The target was the energy transducer TonB from Xanthocytophaga flavus, possibly a single domain of the protein. Its binding site comprised a set of β-strands, the N-terminal segment with its adjoining helix, and a loop containing a short helical turn.

Target sequence: MPEFPGGVQAMHSFFKKNLQWPSNKTDIGGVVFVNFLIKPDGSIVEPGIAKGLTPDFDAEAIRVIKLMPNWIYPENPDETQLQGMRCSLPIRFSQK

Starting antibody Fv: VH: EVQLQQSGAELVKPGASVKLSCTASGFDLIFFQMHWVKQRPEKGLEWIGRIYYEFGKTKYDPKFQDKATITADTSSNTAYLQLSSLTSEDTAVYYCAGYFIGGFAYWGQGTTLTVSS VL: DIQMTQSPASLSASVGETVTITCRASGNIKGYLAWYQQKQGKSPQLLVYNANYLADGVPSRFSGSGSGTQYSLKINSLQPEDFGSYYCQHSYVLPFTFGGGTKLEIK

Predicted complex (target, then binder):
């Protein structure tokens, strides 16, 4: 599987640093499931919402996945990985 | 609401084949990989394989590579698991599950397959 | 292939107690670990993903921890509805593998 540079913990740190609570906020958050294509060179394209929460949270999730660095494929990619892989990712919004 | 609805229980004879289905609602299958998982009574969960719908590409655990065939029909939002040359070892509950990075967020209700002479 | 060793295989505890279930991976899985709860006759349900993140709707009495090859699920203040089986699973490399499960029985 391709991964965020530095692995899953680096990915969560990236989202913690970059996610903003939407201006039309409530005390209640939740999870937005985003989807994107990871091209063989690791670049992220075709961002979208696989399962949304609200328009404001969905827009923020899309904004932040567009900020991601290129992802990294393993050194010995399989046939599916050579064509690129579509991935879905949970983006959690929680109040401090 | 996302739901994965699986086909009904099957009772089949050894040597036969069976094709199990899993239909998604509330979600387009192009947004996630569909995986299949086997569970036998008093046994753990075993990953069978998955399909990546955009290109119809499959990967299997080597234990299932000659047993299982995973296909999909995006127009009906349905994935299939075909099991061939059935033996008593294939008696199990079979789940479809939707994968997101980090785990299986959605599971079908399971299909019980009984292989009995 | 990475093997998951889960312990204990069974566990009895009283309502209100705190329990811990562990999983050991045969290789570094870099935090790509999930925990599932399965009630008898039902499908598994995701509790924890990426080692320590709670799935939507999961009570805060559940928590996950660990890194590398060692991971734990902790359940504080057990409730009657927590009875069932628990499984860990890695998603670092194919094939994905599950732990052998822990049957949690409430006294």
């Amino acid at each position: 599987m391709p991964e965020f540079p530095g692995g899953v913990q680096a990915m969560h740190s990236f989202f913690k640093k970059n996610l903003q609570w939407p201006s039309n906020k409530t005390d209640i958050g939740g999870v937005v499931f985003v989807n994107f294509l990871i091209k063989p060179d690791g670049s992220i394209v075709e961002p979208g919402i696989a399962k949304g929460l609200t328009p404001d949270f969905d827009a923020e999730a899309i904004r932040v996945i567009k900020l991601m660095p290129n992802w990294i494929y393993p050194e010995n990619p399989d046939e599916t990985q050579l064509q690129g892989m579509r991935c879905s990712l949970p983006i959690r919004f929680s109040q401090k | 609401e996302v739901q994965l609805q699986q086909s009904g229980a099957e009772l089949v004879k050894p040597g036969a084949s069976v094709k199990l289905s899993c239909t998604a609602s509330g979600f387009d299958l192009i947004f996630f990989q569909m995986h299949w998982v086997k569970q036998r009574p008093e046994k753990g969960l075993e990953w069978i394989g998955r399909i990546y719908y955009e290109f119809g590409k499959t990967k299997y655990d080597p234990k299932f590579q000659d047993k299982a065939t995973i296909t999909a029909d995006t127009s009906s939002n349905t994935a299939y698991l075909q099991l061939s040359s059935l033996t008593s070892e294939d008696t199990a509950v079979y789940y479809c599950a939707g994968y997101f990075i980090g785990g299986f967020a959605y599971w079908g209700q399971g299909t019980t397959l009984t292989v009995s002479s | 292939d990475i093997q998951m060793t889960q312990s204990p295989a069974s566990l009895s505890a009283s309502v209100g107690e705190t329990v811990t279930i562990t999983c050991r991976a045969s290789g570094n899985i870099k935090g790509y670990l999930a925990w599932y709860q399965q009630k008898q006759g039902k499908s598994p349900q995701l509790l924890v993903y990426n080692a320590n993140y709670l799935a939507d709707g999961v009570p805060s009495r559940f928590s996950g921890s660990g890194s590398g090859t060692q991971y734990s699920l902790k359940i504080n203040s057990l409730q009657p509805e927590d009875f069932g089986s628990y499984y860990c699973q890695h998603s670092y490399v194919l094939p994905f593998t599950f732990g052998g499960g822990t049957k949690l029985e409430i006294k």

All structures and outcomes below were predicted computationally and, although plausible, have not been verified by experiment. Binder residues carry the prefix H: (heavy chain) or L: (light chain), and target residues carry none. Numbering is sequential along each chain. Each variant was compared with the reference, the best design so far.

Combining H:R50N in CDR-H2 with the framework mutation L:Y49E left the ranking about the same. The asparagine lost the arginine's faint contacts with T80 and M85, while the glutamate exchanged packing against P90 for a salt bridge to R92. Gain and loss may have cancelled, and the starting design remained the reference.

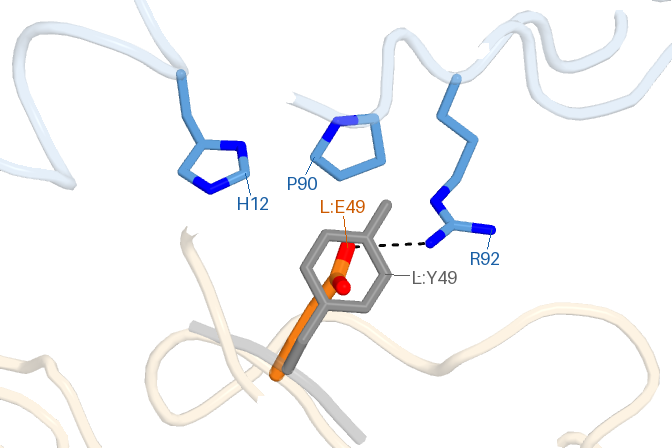
L:Y49E near H12, P90 and R92, with the old side chain gray, the new one orange and target residues blue. Here and below, any dashes link polar atoms that lie close in one sampled model; the text counts only contacts that most of the models share.

L:Y49Q alone ranked worse. Glutamine gave up the ring's contact with P90 and only grazed V8. Being neutral, it could not form a salt bridge with R92, which may have left the lost packing uncompensated.

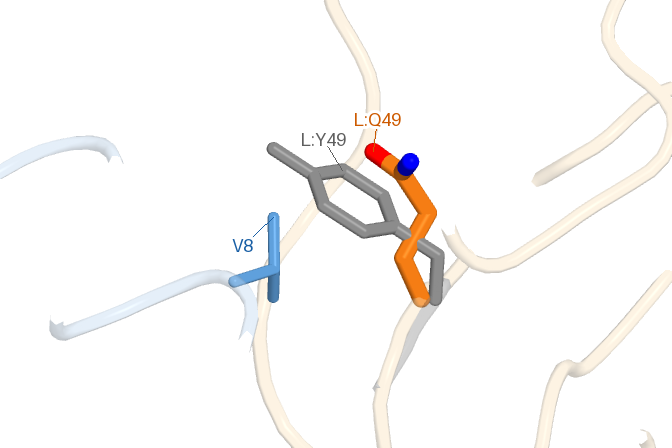
L:Y49Q near V8, with the old binder superimposed on the new pose.

The CDR-H3 pair H:I101M and H:G103A ranked far worse. H:I101 had nestled against W71, C87 and L89 and shared a backbone hydrogen bond with S88, whereas H:G103 had no stable contact. The variant could not be placed reliably on the target. Either the longer, flexible methionine or the loss of glycine's backbone freedom could have disturbed the loop.

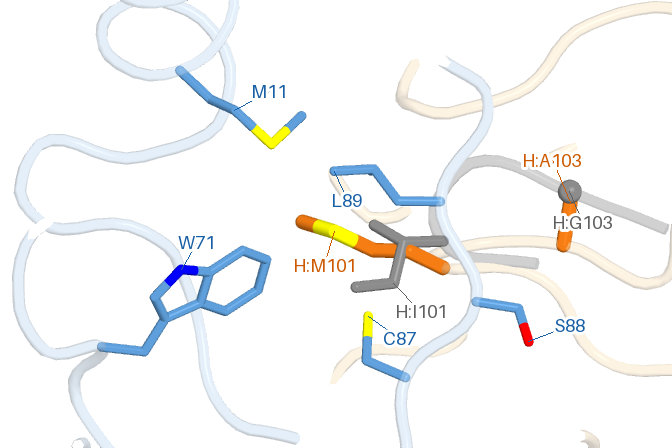
H:I101M and H:G103A near W71, C87, S88 and L89.

H:F55S in CDR-H2 with L:Y92R in CDR-L3 ranked about level with the reference and was not kept. Serine lost the phenylalanine's contact with Q83, and arginine, like tyrosine, merely brushed M1 and E3. Neither ring appeared essential here.

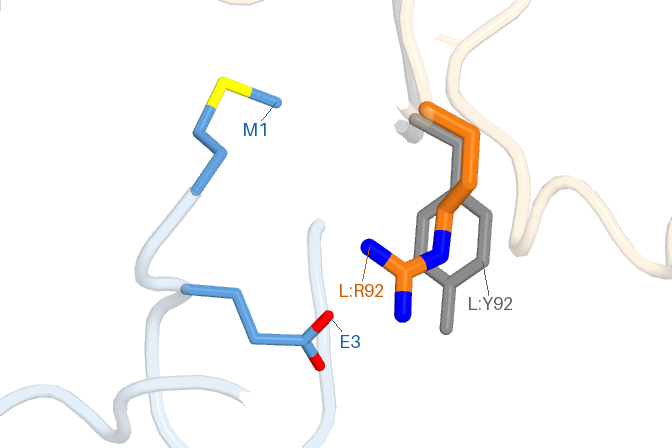
L:Y92R near M1 and E3.

In CDR-H3, H:F100L ranked worse. Leucine met the same partners as phenylalanine, namely F33, S88 and P90, so the contacts did not explain the decline.

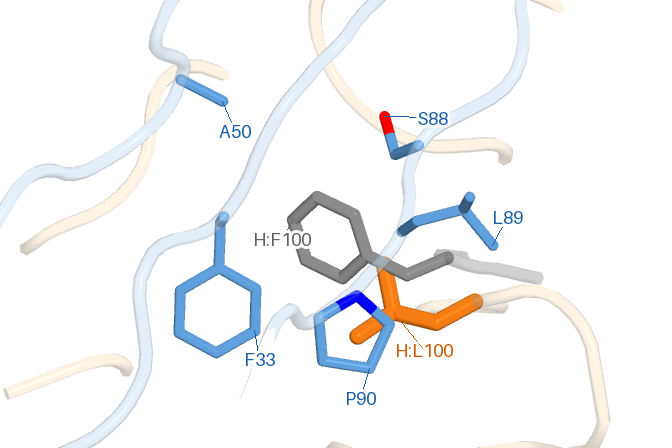
H:F100L near F33, S88 and P90.

The CDR-L1 mutation L:Y32H also ranked worse. Histidine still rested against V8, and H:E54 gained packing with R86. The smaller, more polar ring may have suited the nonpolar valine less well.

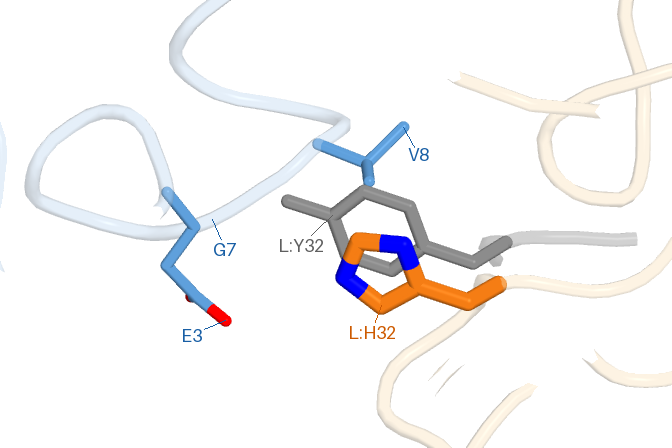
L:Y32H near E3, G7 and V8.

With H:Y52G in CDR-H2 and L:K30W in CDR-L1, the design ranked far worse. The tyrosine had lain against M85, and the lysine had skimmed E3 and V8. No dependable binding geometry emerged, leaving both a gap beside M85 and an ill-fitting tryptophan as possible causes.

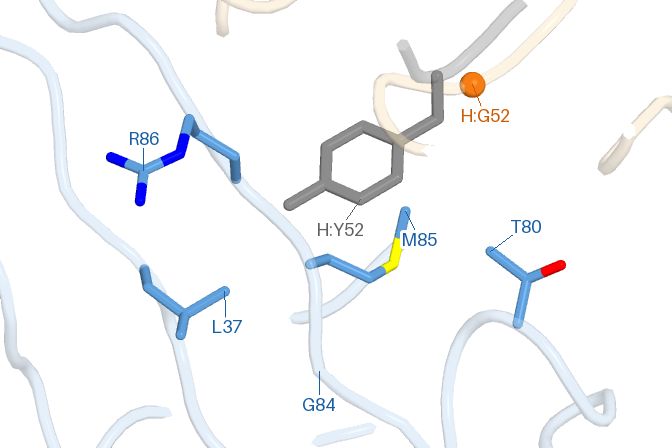
H:Y52G near T80, M85 and R86.

Pairing H:F100L with L:Y32W gave a variant that ranked far worse. Leucine kept F33 and S88 but lost P90, while tryptophan reached E3 in addition to V8. Because H:F100L alone had cost less, the bulky tryptophan probably deepened the decline despite its extra contact.

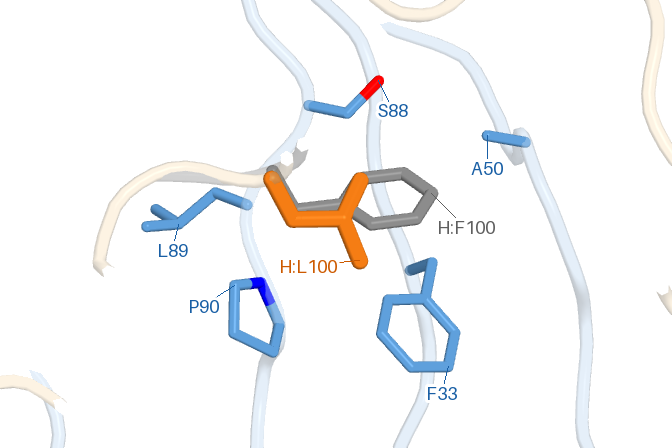
H:F100L near F33, S88 and P90.

H:F55N together with L:Y53D in CDR-L2 ranked better and became the reference. Asparagine replaced aromatic packing against Q83 with a hydrogen bond. Aspartate stayed against H12 and hydrogen-bonded to it, while L:N50 lost its own bond to that histidine. Elsewhere, H:K57 formed a salt bridge with E79, H:F32 met S88, and H:E54 packed against R86. Polar partners plausibly suited Q83 and H12, although neither mutation was tested alone.

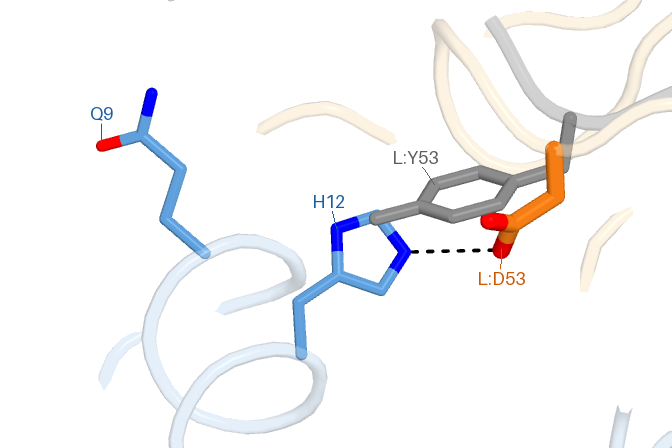
L:Y53D near Q9 and H12.

H:F100I ranked better and was carried forward. Isoleucine retained F33 and P90, and the packing against S88 passed to neighbouring H:I101. L:Y92 also gained a hydrogen bond to E3. Since the equally sized leucine had ranked worse, albeit on an earlier reference, the benefit probably came from shape: isoleucine branches next to the backbone, which may have helped seat the loop against the strands.

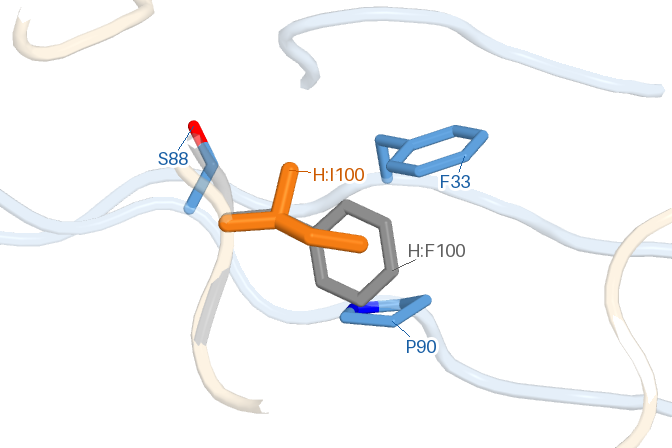
H:F100I near F33, S88 and P90.

L:K30T and the CDR-L2 mutation L:N52Y made little difference to the ranking and were not retained. Threonine turned the salt bridge that lysine had by then formed with E3 into a hydrogen bond, and preserved the backbone bond to V8. Where asparagine had hardly reached H12, tyrosine covered V8, Q9 and H12 and hydrogen-bonded to Q9. L:D53 lost its packing against H12, so gains and losses may have balanced.

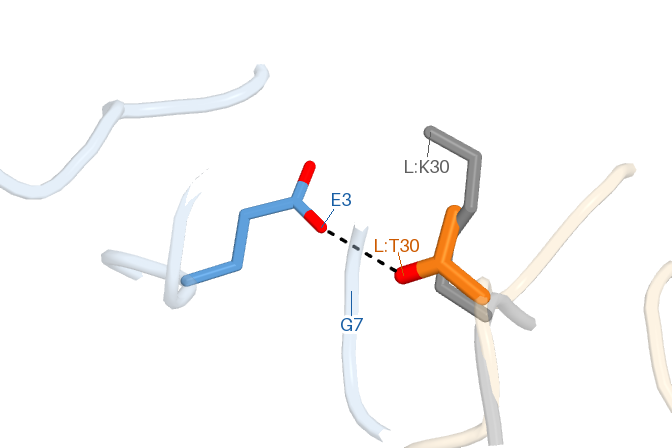
L:K30T near E3 and G7.

L:Y32V ranked far worse. In the reference, the tyrosine lay against E3 and V8 and hydrogen-bonded to the backbone of F4, whereas valine scarcely reached V8. The bonds from L:K30 to V8 and from L:Y92 to E3 also disappeared. Together with the histidine and tryptophan variants, this suggested that the site favored tyrosine's particular length and hydroxyl group.

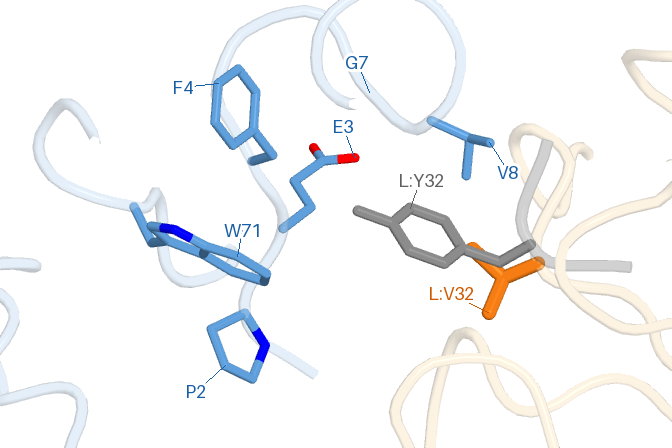
L:Y32V near E3, F4 and V8.

The CDR-H2 mutations H:Y52N and H:T58A ranked better, giving a new reference. Tyrosine had packed against M85 and R86 and bonded to the R86 backbone. Asparagine kept M85 and instead hydrogen-bonded to the backbones of T80 and G84. Alanine just touched T80, where threonine had made no lasting contact, and new hydrogen bonds joined H:R50 to T80 and H:F31 to N35. A compact amide may have fitted the target's exposed backbone better, though the two mutations were not separated.

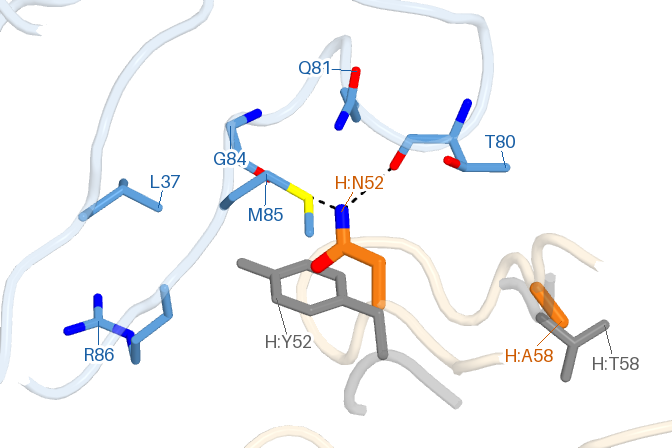
H:Y52N and H:T58A near T80, G84, M85 and R86.

With L:G31N in CDR-L1, the design ranked worse. Asparagine pressed against V8, which glycine had only grazed, but L:K30 and L:Y32 lost their hydrogen bonds to the backbones of V8 and F4. The added side chain may have shifted the loop, at a cost that a regained salt bridge from L:K30 to E3 did not repay.

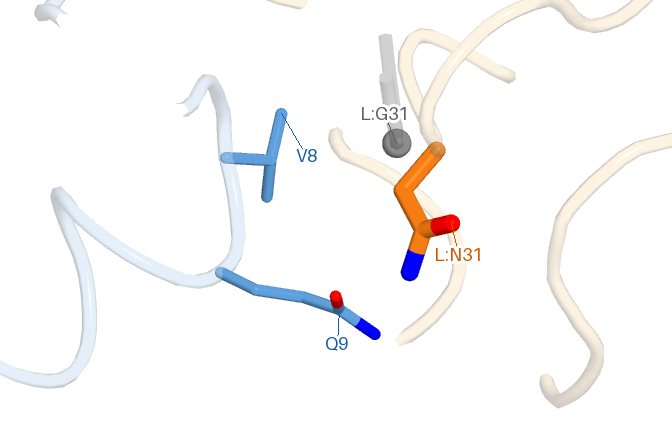
L:G31N near V8 and Q9.

H:F31Y in CDR-H1 ranked much like the reference, which stayed in place. Tyrosine preserved the packing against N35 and A50 and the backbone bond to S88, though not the one to N35. The added hydroxyl seemed to bring no advantage.

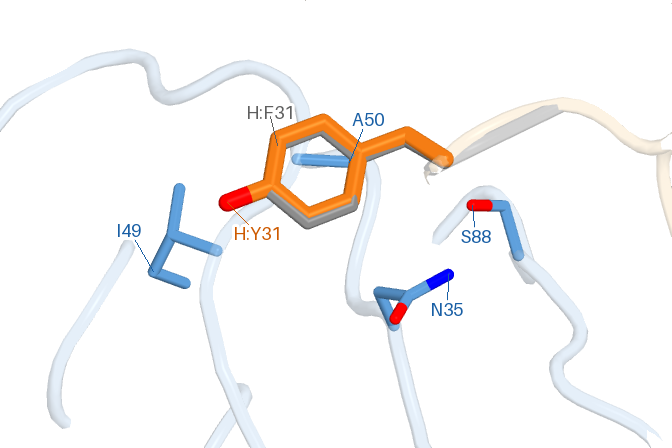
H:F31Y near N35, A50 and S88.

H:I101V combined with L:G31K ranked far worse. Valine, one carbon shorter than isoleucine, held W71, L89 and the backbone bond to S88 but no longer reached C87. Lysine went beyond glycine's slight contact to lie against V8 and Q9, while L:K30 lost its backbone bond to V8, as it had with L:G31N. H:R50 and H:N52 also lost M85. An underfilled pocket and a displaced CDR-L1 could both have contributed.

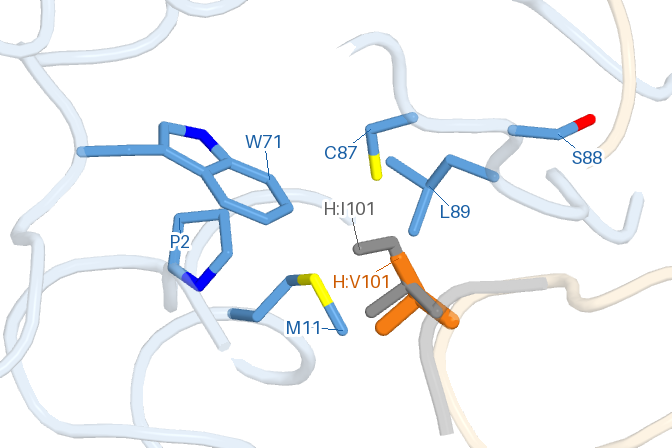
H:I101V near W71, C87, S88 and L89.

H:N55T with the CDR-L3 mutation L:V93L left the ranking essentially unchanged and was not adopted. Threonine kept the asparagine's bond to the T80 backbone and packed against T80 and Q83, but lost the hydrogen bond to Q83. Leucine met P74 and E75 just as valine had. Both positions appeared to tolerate a similar side chain.

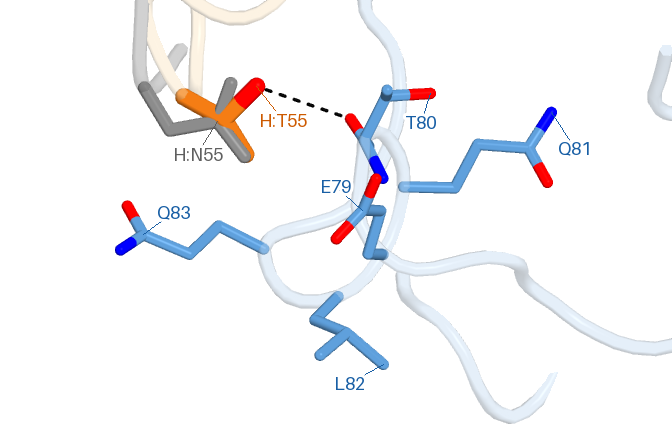
H:N55T near T80 and Q83.

H:N55S with H:Y99Q in CDR-H3 ranked on a par with the reference and did not replace it. Serine maintained the bond to the T80 backbone while losing Q83, and glutamine took over the tyrosine's contact with M1. H:Q33 gained contacts with M85 and R86. Asparagine, threonine and serine all bonded to T80, which may explain their similar outcomes.

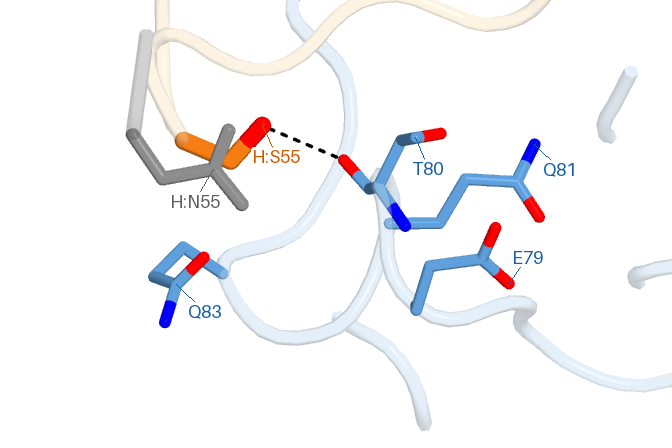
H:N55S near T80 and Q83.

The best design overall carried H:Y52N, H:F55N, H:T58A, H:F100I and L:Y53D. It ranked far better than the starting design, and its interface was predicted with confidence.

Final antibody Fv: VH: EVQLQQSGAELVKPGASVKLSCTASGFDLIFFQMHWVKQRPEKGLEWIGRINYENGKAKYDPKFQDKATITADTSSNTAYLQLSSLTSEDTAVYYCAGYIIGGFAYWGQGTTLTVSS VL: DIQMTQSPASLSASVGETVTITCRASGNIKGYLAWYQQKQGKSPQLLVYNANDLADGVPSRFSGSGSGTQYSLKINSLQPEDFGSYYCQHSYVLPFTFGGGTKLEIK

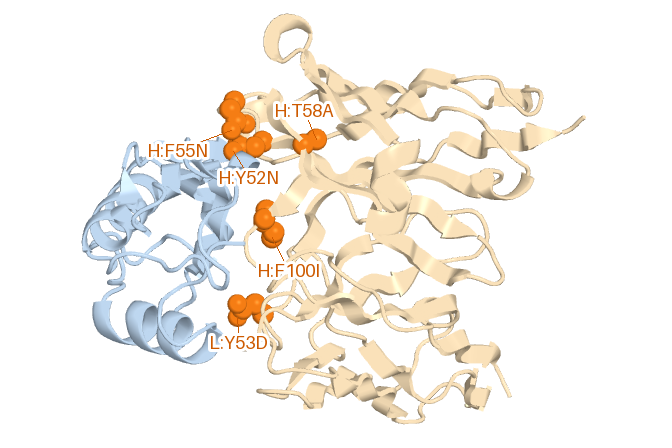
The final complex, with the target pale blue, the binder pale orange and the side chains that differ from the start as orange spheres.

The predictions favored a binder with a hydrophobic CDR-H3 set against the target's strands. Isoleucine was preferred both at H:100, beside F33 and P90, and at H:101, among W71, C87 and L89 with a backbone bond to S88. At the target's N-terminal end, they favored tyrosine at L:32 and glycine at L:31, which preserved the bonds to the F4 and V8 backbones. L:49 appeared to need either a ring against P90 or an acid facing R92, and H:31 accepted phenylalanine or tyrosine. Around this core, the better designs used short hydrogen-bonding side chains at H:52 and H:55, facing T80 to G84, and at L:53, facing H12, although these arrived in paired mutations.

The predictions disfavored leucine at H:100, glutamine at L:49, every tested replacement of L:Y32 and added bulk at L:31. Methionine or valine at H:101, alanine at H:103, glycine at H:52 and tryptophan at L:30 appeared only in pairs that ranked far worse, so they warrant caution without individual blame. Side-chain shape and intact hydrogen bonds to the target's backbone appeared to matter more than extra contacts.